Substitutions in a minibinder against a Pyruvatibacter mobilis DUF1801 protein

The starting design is a 66-residue, four-helix minibinder that lays its second helix and the loop after its third against a mostly helical face of the target, a DUF1801 domain-containing protein from Pyruvatibacter mobilis. Every structure and binding outcome here comes from computation, not experiment.

Target sequence: MAGKVRQQGKATAGNGAACQRAIDVICGLIREEAALLPETGGLEETRKWGQLAFLPRNKCVGTTLRVAVASETPPRVGLYVHCQTSLIATCRDLFGGRLTYEGTRAVVFDAGKPLPVDELRHISRMALTYHIAKKRLSAKSQ

Starting design: NKSKEILEYLYKNLKSEPSAGYLAYQAIKMVDRRPEYKELKKKVIRVYMEIFPSAKSLERILKKLD

Predicted structure:
């Protein structure tokens, strides 16, 4: 009697599980990008109001990323940035209608669909180097 | 001529500069539409797209610079 493990078992765990899987993927991508960026001094991971936040330890290098459930029905997860940055405006220019945005603070993803890994890495790198990138532009010829 | 200096810096350093994503995109957006910068801007955009596959929208900009 061969038992067949049903994949629907995880799907019936509901939209909360889908959101958590999406959060885990996004957080993994953020950690991978930070590992390629020694200027950050590594990441500080903290929770603020129940949201997971990633901040470069060298605070003059980049800006904070936050990852949280945006809704469970439908299952959506948000990648949040400081609203005073130009990061979301840059994302709108780069990615257009391929992604969904909230104001100047967030990109929102459907947790029930494959995540756009290339865009997530790109956004993470931009956020994690936000301040040092601007400093390097202003640093002219020495 | 700050636009030219920024583009030359990016063209030389973009592949080796980990902070390049935001920096390069902002510089591409800042560059004047003047004809003398078109070829350098196209070179920078091509390198940027090699590094960031997600920047497909820049292909449209690249075509319009011709």
């Amino acid at each position: 009697m061969a038992g067949k493990v049903r994949q629907q078992g995880k799907a019936t765990a509901g939209n909360g599980a889908a959101c958590q899987r999406a959060i885990d993927v996004i957080c993994g991508l953020i950690r991978e990008e930070a590992a390629l960026l020694p200027e950050t001094g590594g990441l500080e991971e903290t929770r603020k109001w129940g949201q997971l936040a990633f901040l470069p330890r060298n605070k003059c290098v980049g800006t904070t990323l936050r990852v949280a459930v945006a809704s469970e029905t439908p299952p959506r997860v948000g990648l949040y940035v400081h609203c005073q940055t130009s990061l979301i405006a840059t994302c709108r220019d780069l990615f257009g209608g391929r992604l969904t945005y909230e104001g100047t603070r967030a990109v929102v993803f459907d947790a029930g669909k494959p995540l756009p890994v290339d865009e997530l890495r790109h956004i993470s790198r931009m956020a994690l180097t936000y301040h040092i990138a601007k400093k390097r532009l202003s640093a002219k010829s020495q | 001529n700050k636009s030219k200096e920024i583009l030359e810096y990016l063209y030389k350093n973009l592949k080796s500069e980990p902070s390049a994503g935001y920096l390069a995109y902002q510089a591409i957006k800042m560059v004047d539409r003047r004809p003398e910068y078109k070829e350098l801007k196209k070179k920078v955009i091509r390198v940027y797209m090699e590094i960031f596959p997600s920047a497909k929208s820049l292909e449209r900009i690249l075509k319009k610079l011709d």

On helix 2, binder Tyr22 hydrogen-bonds to target Ser86 and lies against Met126, Tyr130, Ala133 and Lys134. Binder Leu23 meets target Ala133 and Leu137, while binder Tyr25 covers target Thr90, Asp93 and Leu94. Binder Tyr48, Phe52 and Ser54 gather around target His122, and binder Glu17 and Lys29 form salt bridges with target Arg136 and Asp93, respectively. Each design is made from, and compared with, the best so far, called the incumbent.

The predicted effect of Y48D on binding is unfavorable. In helix 3, binder Tyr48 rests against target His122 and hydrogen-bonds to it, whereas the aspartate variant cannot be placed reliably on the target. A short, charged side chain probably cannot replace the ring's surface or the hydroxyl's reach. Tyrosine stays.

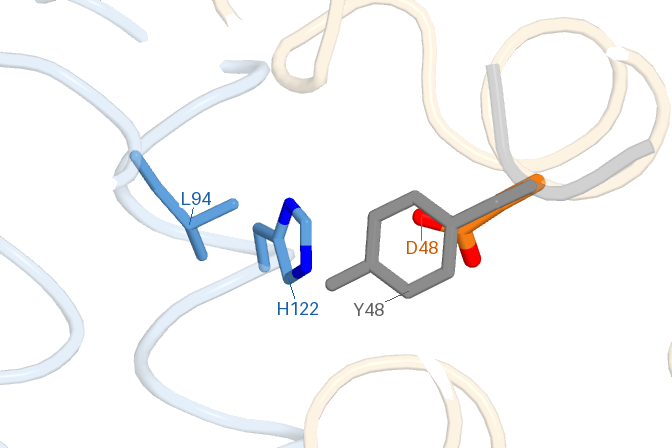
Y48D beside target Leu94 and His122, with the old side chain gray, the new one orange and target residues blue. Here and below, any dashes link polar atoms that lie close in one sampled model; the discussion ignores those that don't recur across predictions.

With G21H, predicted affinity for the target increases. Binder Gly21, in helix 2, only grazes target His122 and Met126, but histidine lies against His122 and Arg125, apparently filling space that glycine leaves empty. Among other shifts, binder Leu58 gains contact with target Leu94, and binder Phe52 loses target Arg125. This design becomes the incumbent.

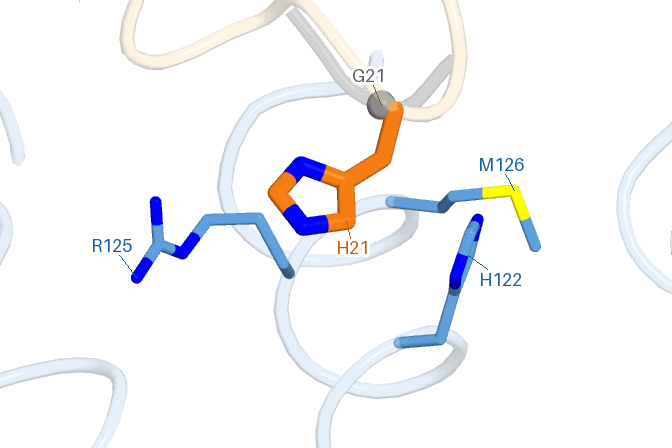
G21H with target His122, Arg125 and Met126.

Given P53K, binding is expected to be greatly diminished. Binder Pro53, in the loop after helix 3, touches target Asp118. Lysine finds no lasting partner despite that nearby negative charge, and binder Leu58 loses target Leu94. Proline's rigidity may hold the loop in a useful shape, and it is retained.

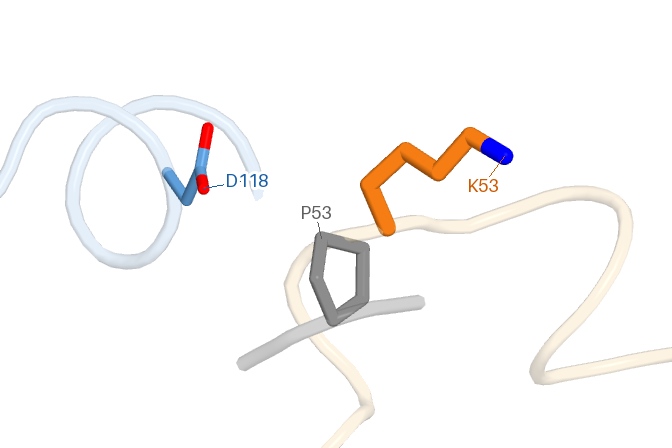
P53K with target Asp118.

Modelled affinity after Y25F is improved. Either ring at this helix 2 position covers target Thr90, Asp93 and Leu94, but phenylalanine gives up the incumbent's hydrogen bond to Asp93. The contacts alone do not explain the gain, although a partly buried hydroxyl does not always repay the cost of shedding water. Y25F is carried forward.

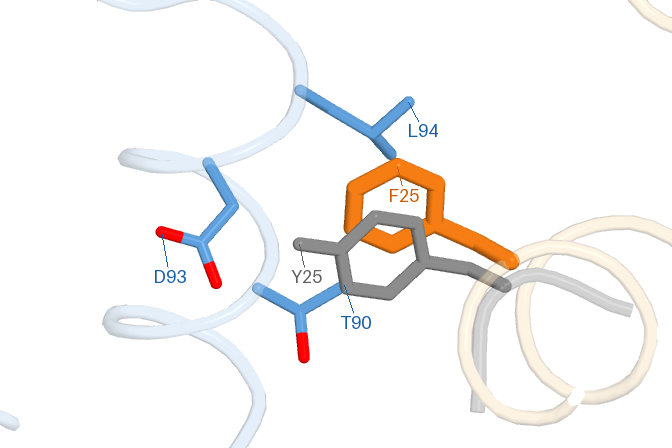
Y25F with target Thr90, Asp93 and Leu94.

According to the prediction, the design with E17W, L23T, K56Q and L58Y binds far worse than the incumbent. At loop position 17, tryptophan replaces a salt bridge to target Arg136 with simple packing. In helix 2, the smaller binder Thr23 keeps target Leu137 but loses Arg136. In helix 4, binder Gln56 reaches target Arg98, and binder Tyr58 still meets target Leu94. Lost charge pairing and nonpolar surface may both matter, but neither is isolated. All four are dropped.

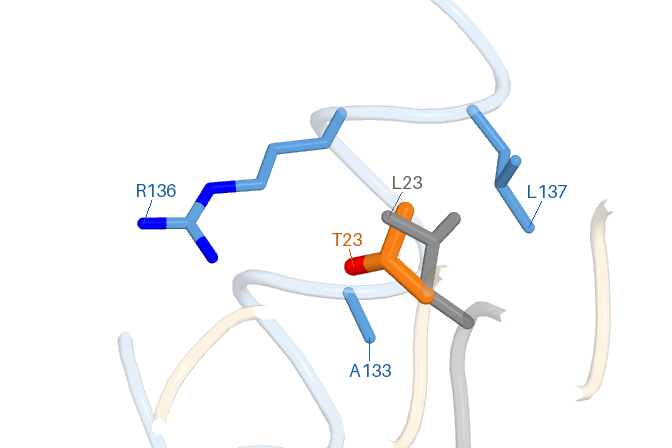
L23T with target Ala133, Arg136 and Leu137.

For Q26L, the computed effect on binding is favorable. Binder Gln26, in helix 2, hydrogen-bonds to target Thr90 and touches Leu137. Leucine gives up that bond and nestles against target Ala133, Lys134 and Leu137. This patch, including the hydrocarbon stem of the lysine, plausibly suits a nonpolar side chain better than an amide. Q26L joins the incumbent.

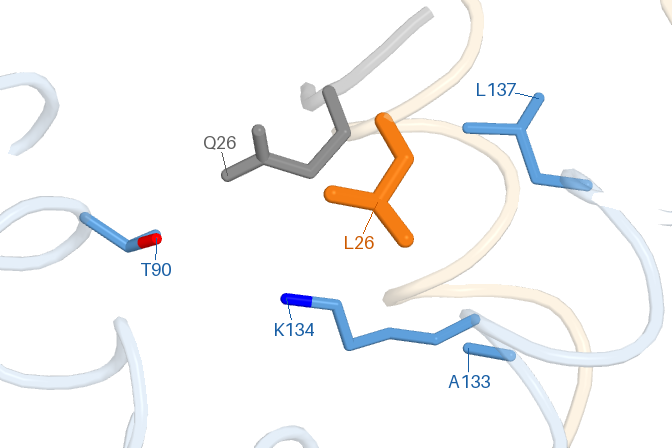
Q26L with target Thr90, Ala133, Lys134 and Leu137.

With K29M, affinity is predicted to stay about where it is. Binder Lys29, late in helix 2, forms a salt bridge with target Asp93, which methionine only brushes. The bridge seems to add little, as is common for ion pairs exposed to water. The incumbent stands.

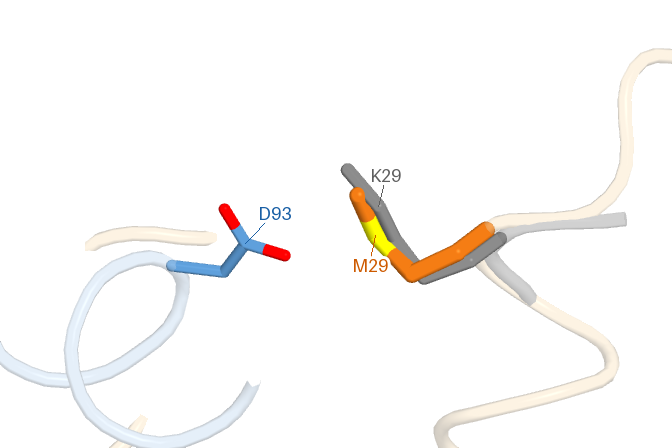
K29M with target Asp93.

Given L58H, the model expects sharply diminished binding. Binder Leu58, in helix 4, leans on target Leu94, and the histidine variant has no dependable bound arrangement. A polar ring is probably a poor substitute in this leucine pairing, and may also disturb the binder's own packing. Leucine is kept.

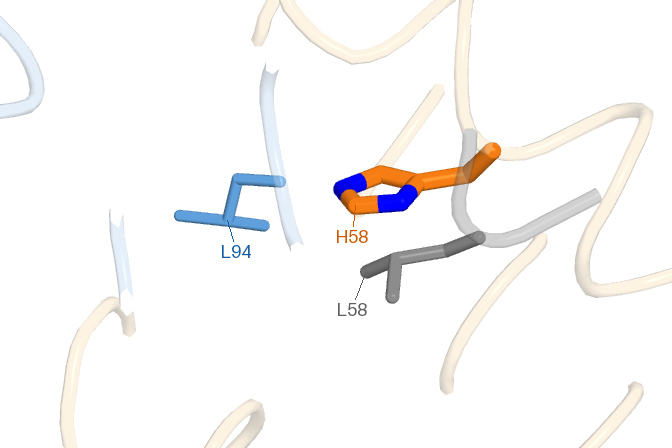
L58H with target Leu94.

Predicted affinity after K2Q, S19Y, F52Y and R60Y is much reduced. In helix 1, binder position 2 shifts from target Lys140 to Ser141. In helix 2, binder Tyr19 trades a hydrogen bond to target Glu39 for broad contact with Glu39, Thr129, Ile132, Ala133 and Arg136. In the loop, binder Tyr52 keeps target His122 but loses Arg121 and Arg125, while position 60 in helix 4 loses its salt bridge to target Asp93. The added surface does not rescue the set, and the blame cannot be apportioned. None is kept.

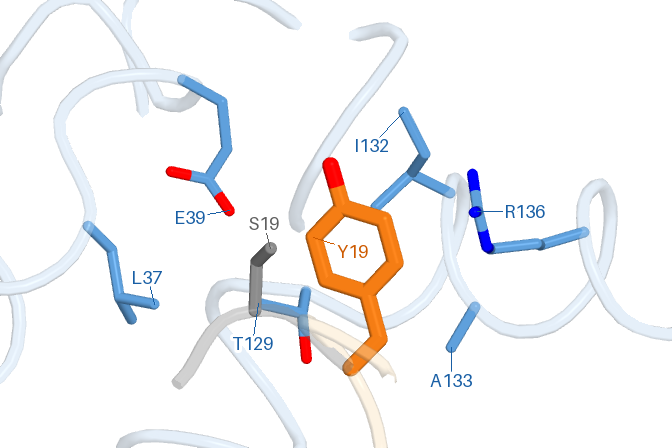
S19Y with target Leu37, Glu39, Thr129, Ile132, Ala133 and Arg136.

The A20D design is predicted to bind about as well as the incumbent. Aspartate in helix 2 forms a salt bridge with target Arg136, which alanine scarcely reaches. However, binder Glu17 loses its own bridge to that arginine and sits near the like-charged target Glu39. One ion pair appears simply to replace another, and the substitution is not adopted.

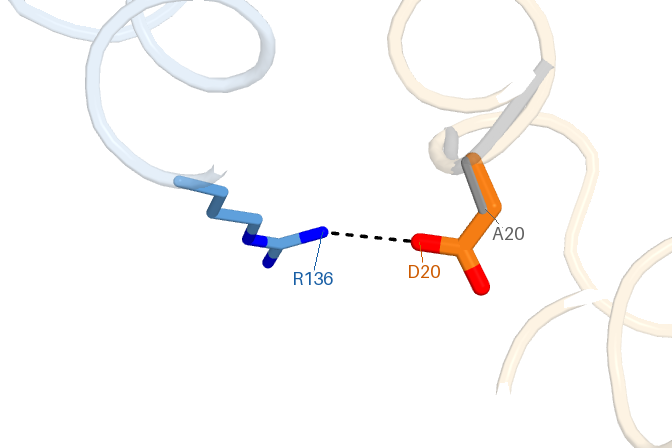
A20D with target Arg136.

The computed effect of S19K, H21N, L26F and F52R together is strongly unfavorable. In the incumbent, binder Ser19 hydrogen-bonds to target Glu39, binder His21 and Phe52 both meet target Arg125, and binder Leu26 covers the patch around target Leu137. The variant yields no trustworthy placement, so its contacts cannot be read. An arginine facing target Arg121 and Arg125 could be repelled, but any of the four may be responsible. The set is discarded.

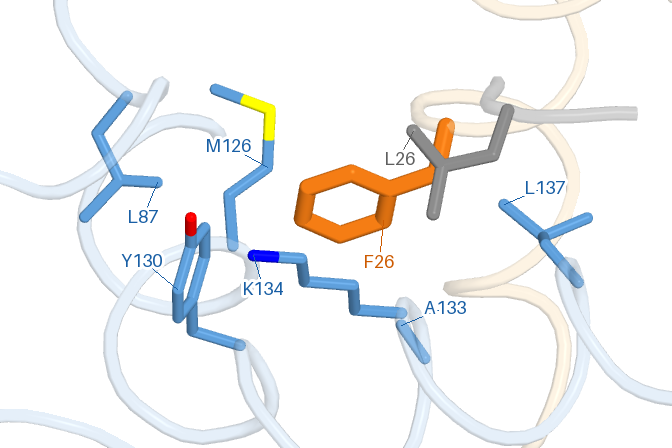
L26F with target Leu87, Met126, Tyr130, Ala133, Lys134 and Leu137.

With K2R, F25Y, K29M and Y37N, affinity is expected to increase. Binder Tyr25 regains its hydrogen bond to target Asp93 while still covering Thr90 and Leu94, and binder Met29 gives up the salt bridge to that aspartate. Binder Arg2 leaves target Lys140 and just skims Ala139, while position 37, in helix 3, has no persistent target contact before or after. Since Y25F helps earlier and K29M alone is neutral, the hydroxyl may be worth more once lysine no longer shares its partner, though the gain could lie with the other substitutions. All four enter the incumbent.

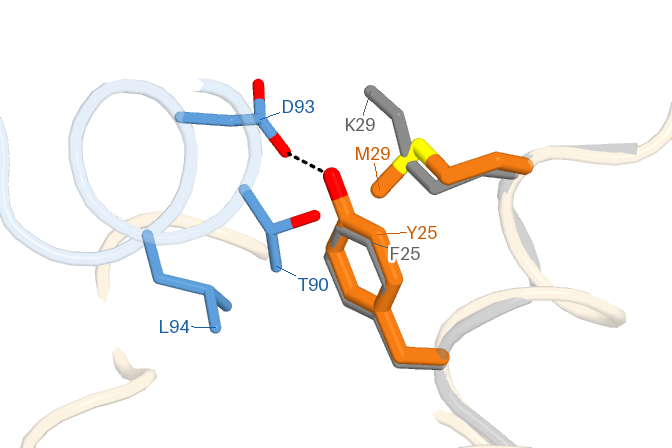
F25Y and K29M with target Thr90, Asp93 and Leu94.

Given A27V, expected binding is diminished. Both residues at this helix 2 position make only glancing contact with target Leu137, so the interface offers no explanation. Valine's branched side chain is generally less suited to helices, which may contribute. Alanine remains.

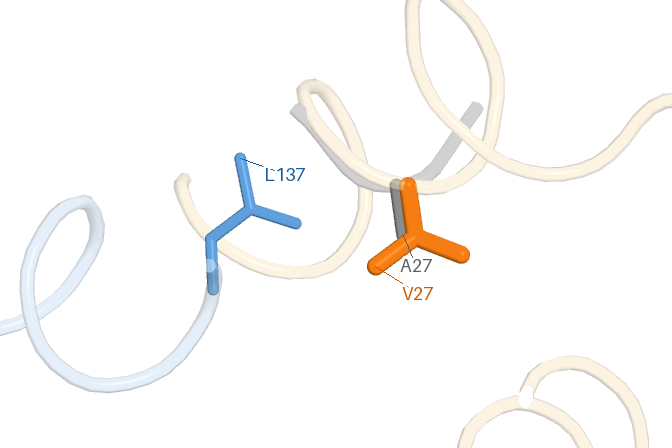
A27V with target Leu137.

Computed affinity after A55F is reduced. Binder Ala55, in the loop before helix 4, hardly reaches target Leu94 and His122, whereas phenylalanine engages Phe95, Asp118, Glu119 and His122. Despite further gains elsewhere, binder Ser54 loses target Phe95, binder Phe52 loses target Arg125, and binder Glu17 loses its salt bridge. The ring seems to win contacts at its neighbors' expense, and it is not kept.

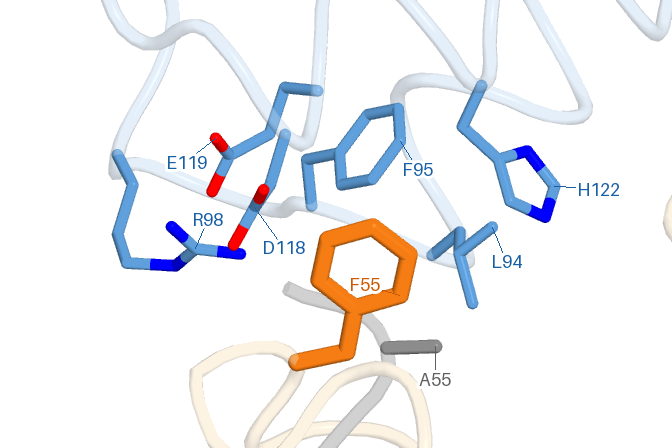
A55F with target Leu94, Phe95, Arg98, Asp118, Glu119 and His122.

According to the prediction, the A55L design binds worse than the incumbent. Leucine settles against target Leu94 and Phe95, a reasonable chemical match, yet binder Ser54 again loses target Phe95 and binder Glu17 its bridge to target Arg136. Both replacements suggest that bulk here alters how the binder seats. Alanine is retained.

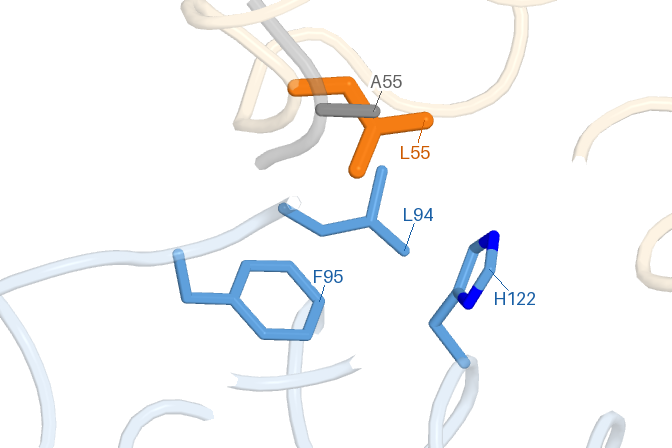
A55L with target Leu94, Phe95 and His122.

For S54D, the modelled effect on binding is unfavorable. Binder Ser54 tucks against target Phe95, Asp118 and Glu119, hydrogen-bonding through its backbone to Arg98 and Asp118 and through its hydroxyl to Asp118. Aspartate gains a bond to target His122 but loses both to Asp118. Its carboxylate cannot donate a hydrogen bond and probably sits poorly beside two acids. Serine stays.

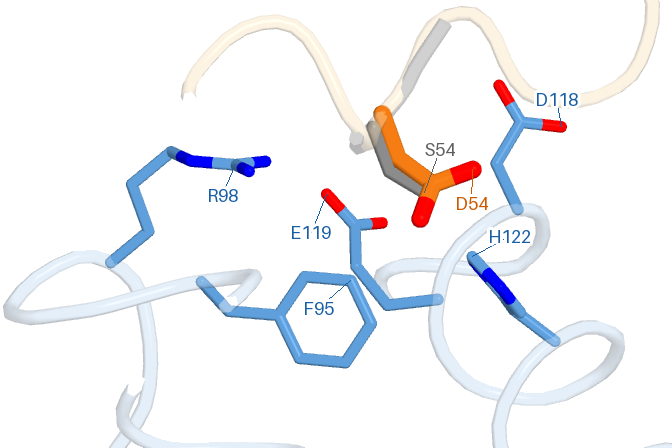
S54D with target Phe95, Arg98, Asp118, Glu119 and His122.

With S54V, predicted affinity decreases. Valine preserves the local packing and the backbone bond to target Arg98, but the bonds to Asp118 disappear, and binder Tyr48 no longer rests on target His122. Since a neutral replacement also falls short, the lost hydrogen bonds are a likelier common cause than charge. The incumbent is unchanged.

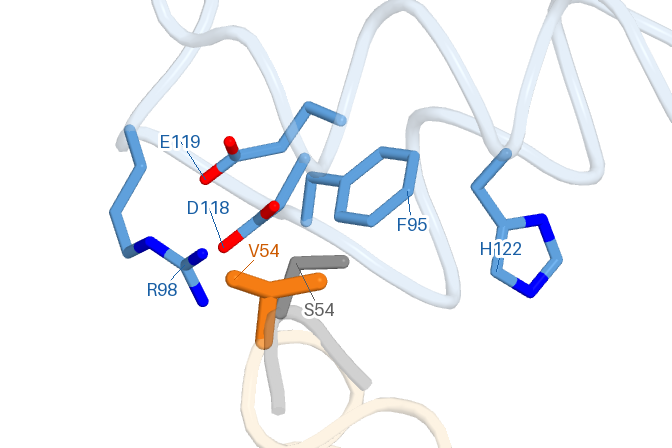
S54V with target Phe95, Arg98, Asp118, Glu119 and His122.

Given E17V, P53M, S54M and S57Q, the model expects greatly diminished binding. The set removes the acid paired with target Arg136, the loop's proline and the hydroxyl bonded to target Asp118. It also replaces binder Ser57, in helix 4, which hydrogen-bonds to the backbone of target Asp93 and Leu94. No convincing complex emerges, so the individual costs are unknown, and the set is rejected.

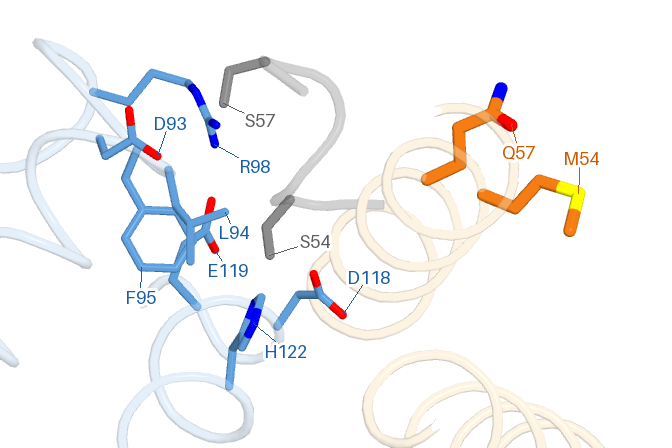
S54M and S57Q, laid onto the earlier design's pose, with target Asp93, Leu94, Phe95, Arg98, Asp118, Glu119 and His122.

The best design overall carries K2R, G21H, Q26L, K29M and Y37N, with binder position 25 back at its original tyrosine. It is predicted to bind far better than the starting design, through a confidently modelled interface.

Final design: NRSKEILEYLYKNLKSEPSAHYLAYLAIMMVDRRPENKELKKKVIRVYMEIFPSAKSLERILKKLD

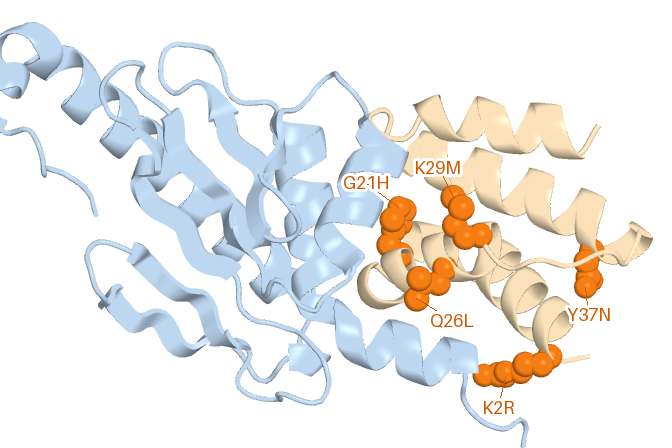
The final complex, with the target pale blue, the binder pale orange and side chains that differ from the start as orange spheres.

Against this target, the predictions favor a binder whose helix 2 offers histidine rather than glycine at 21, toward target Arg125, an aromatic ring at 25, over target Thr90 and Leu94, and leucine at 26, against target Ala133, Lys134 and Leu137. Binder Tyr22 and Leu23 complete that face, though neither is varied alone. Across the rest of the site, they favor binder Tyr48 and Phe52 around target His122, proline at 53, a small hydrogen-bond donor at 54 for target Asp118, and binder Ser57 and Leu58 beside target Leu94. They disfavor bulk at binder position 55, valine at 27, aspartate at 48 and histidine at 58. Salt bridges from binder positions 20 and 29 bring no clear predicted gain, and extra contacts appear to be a poor trade when they displace those the loop already makes.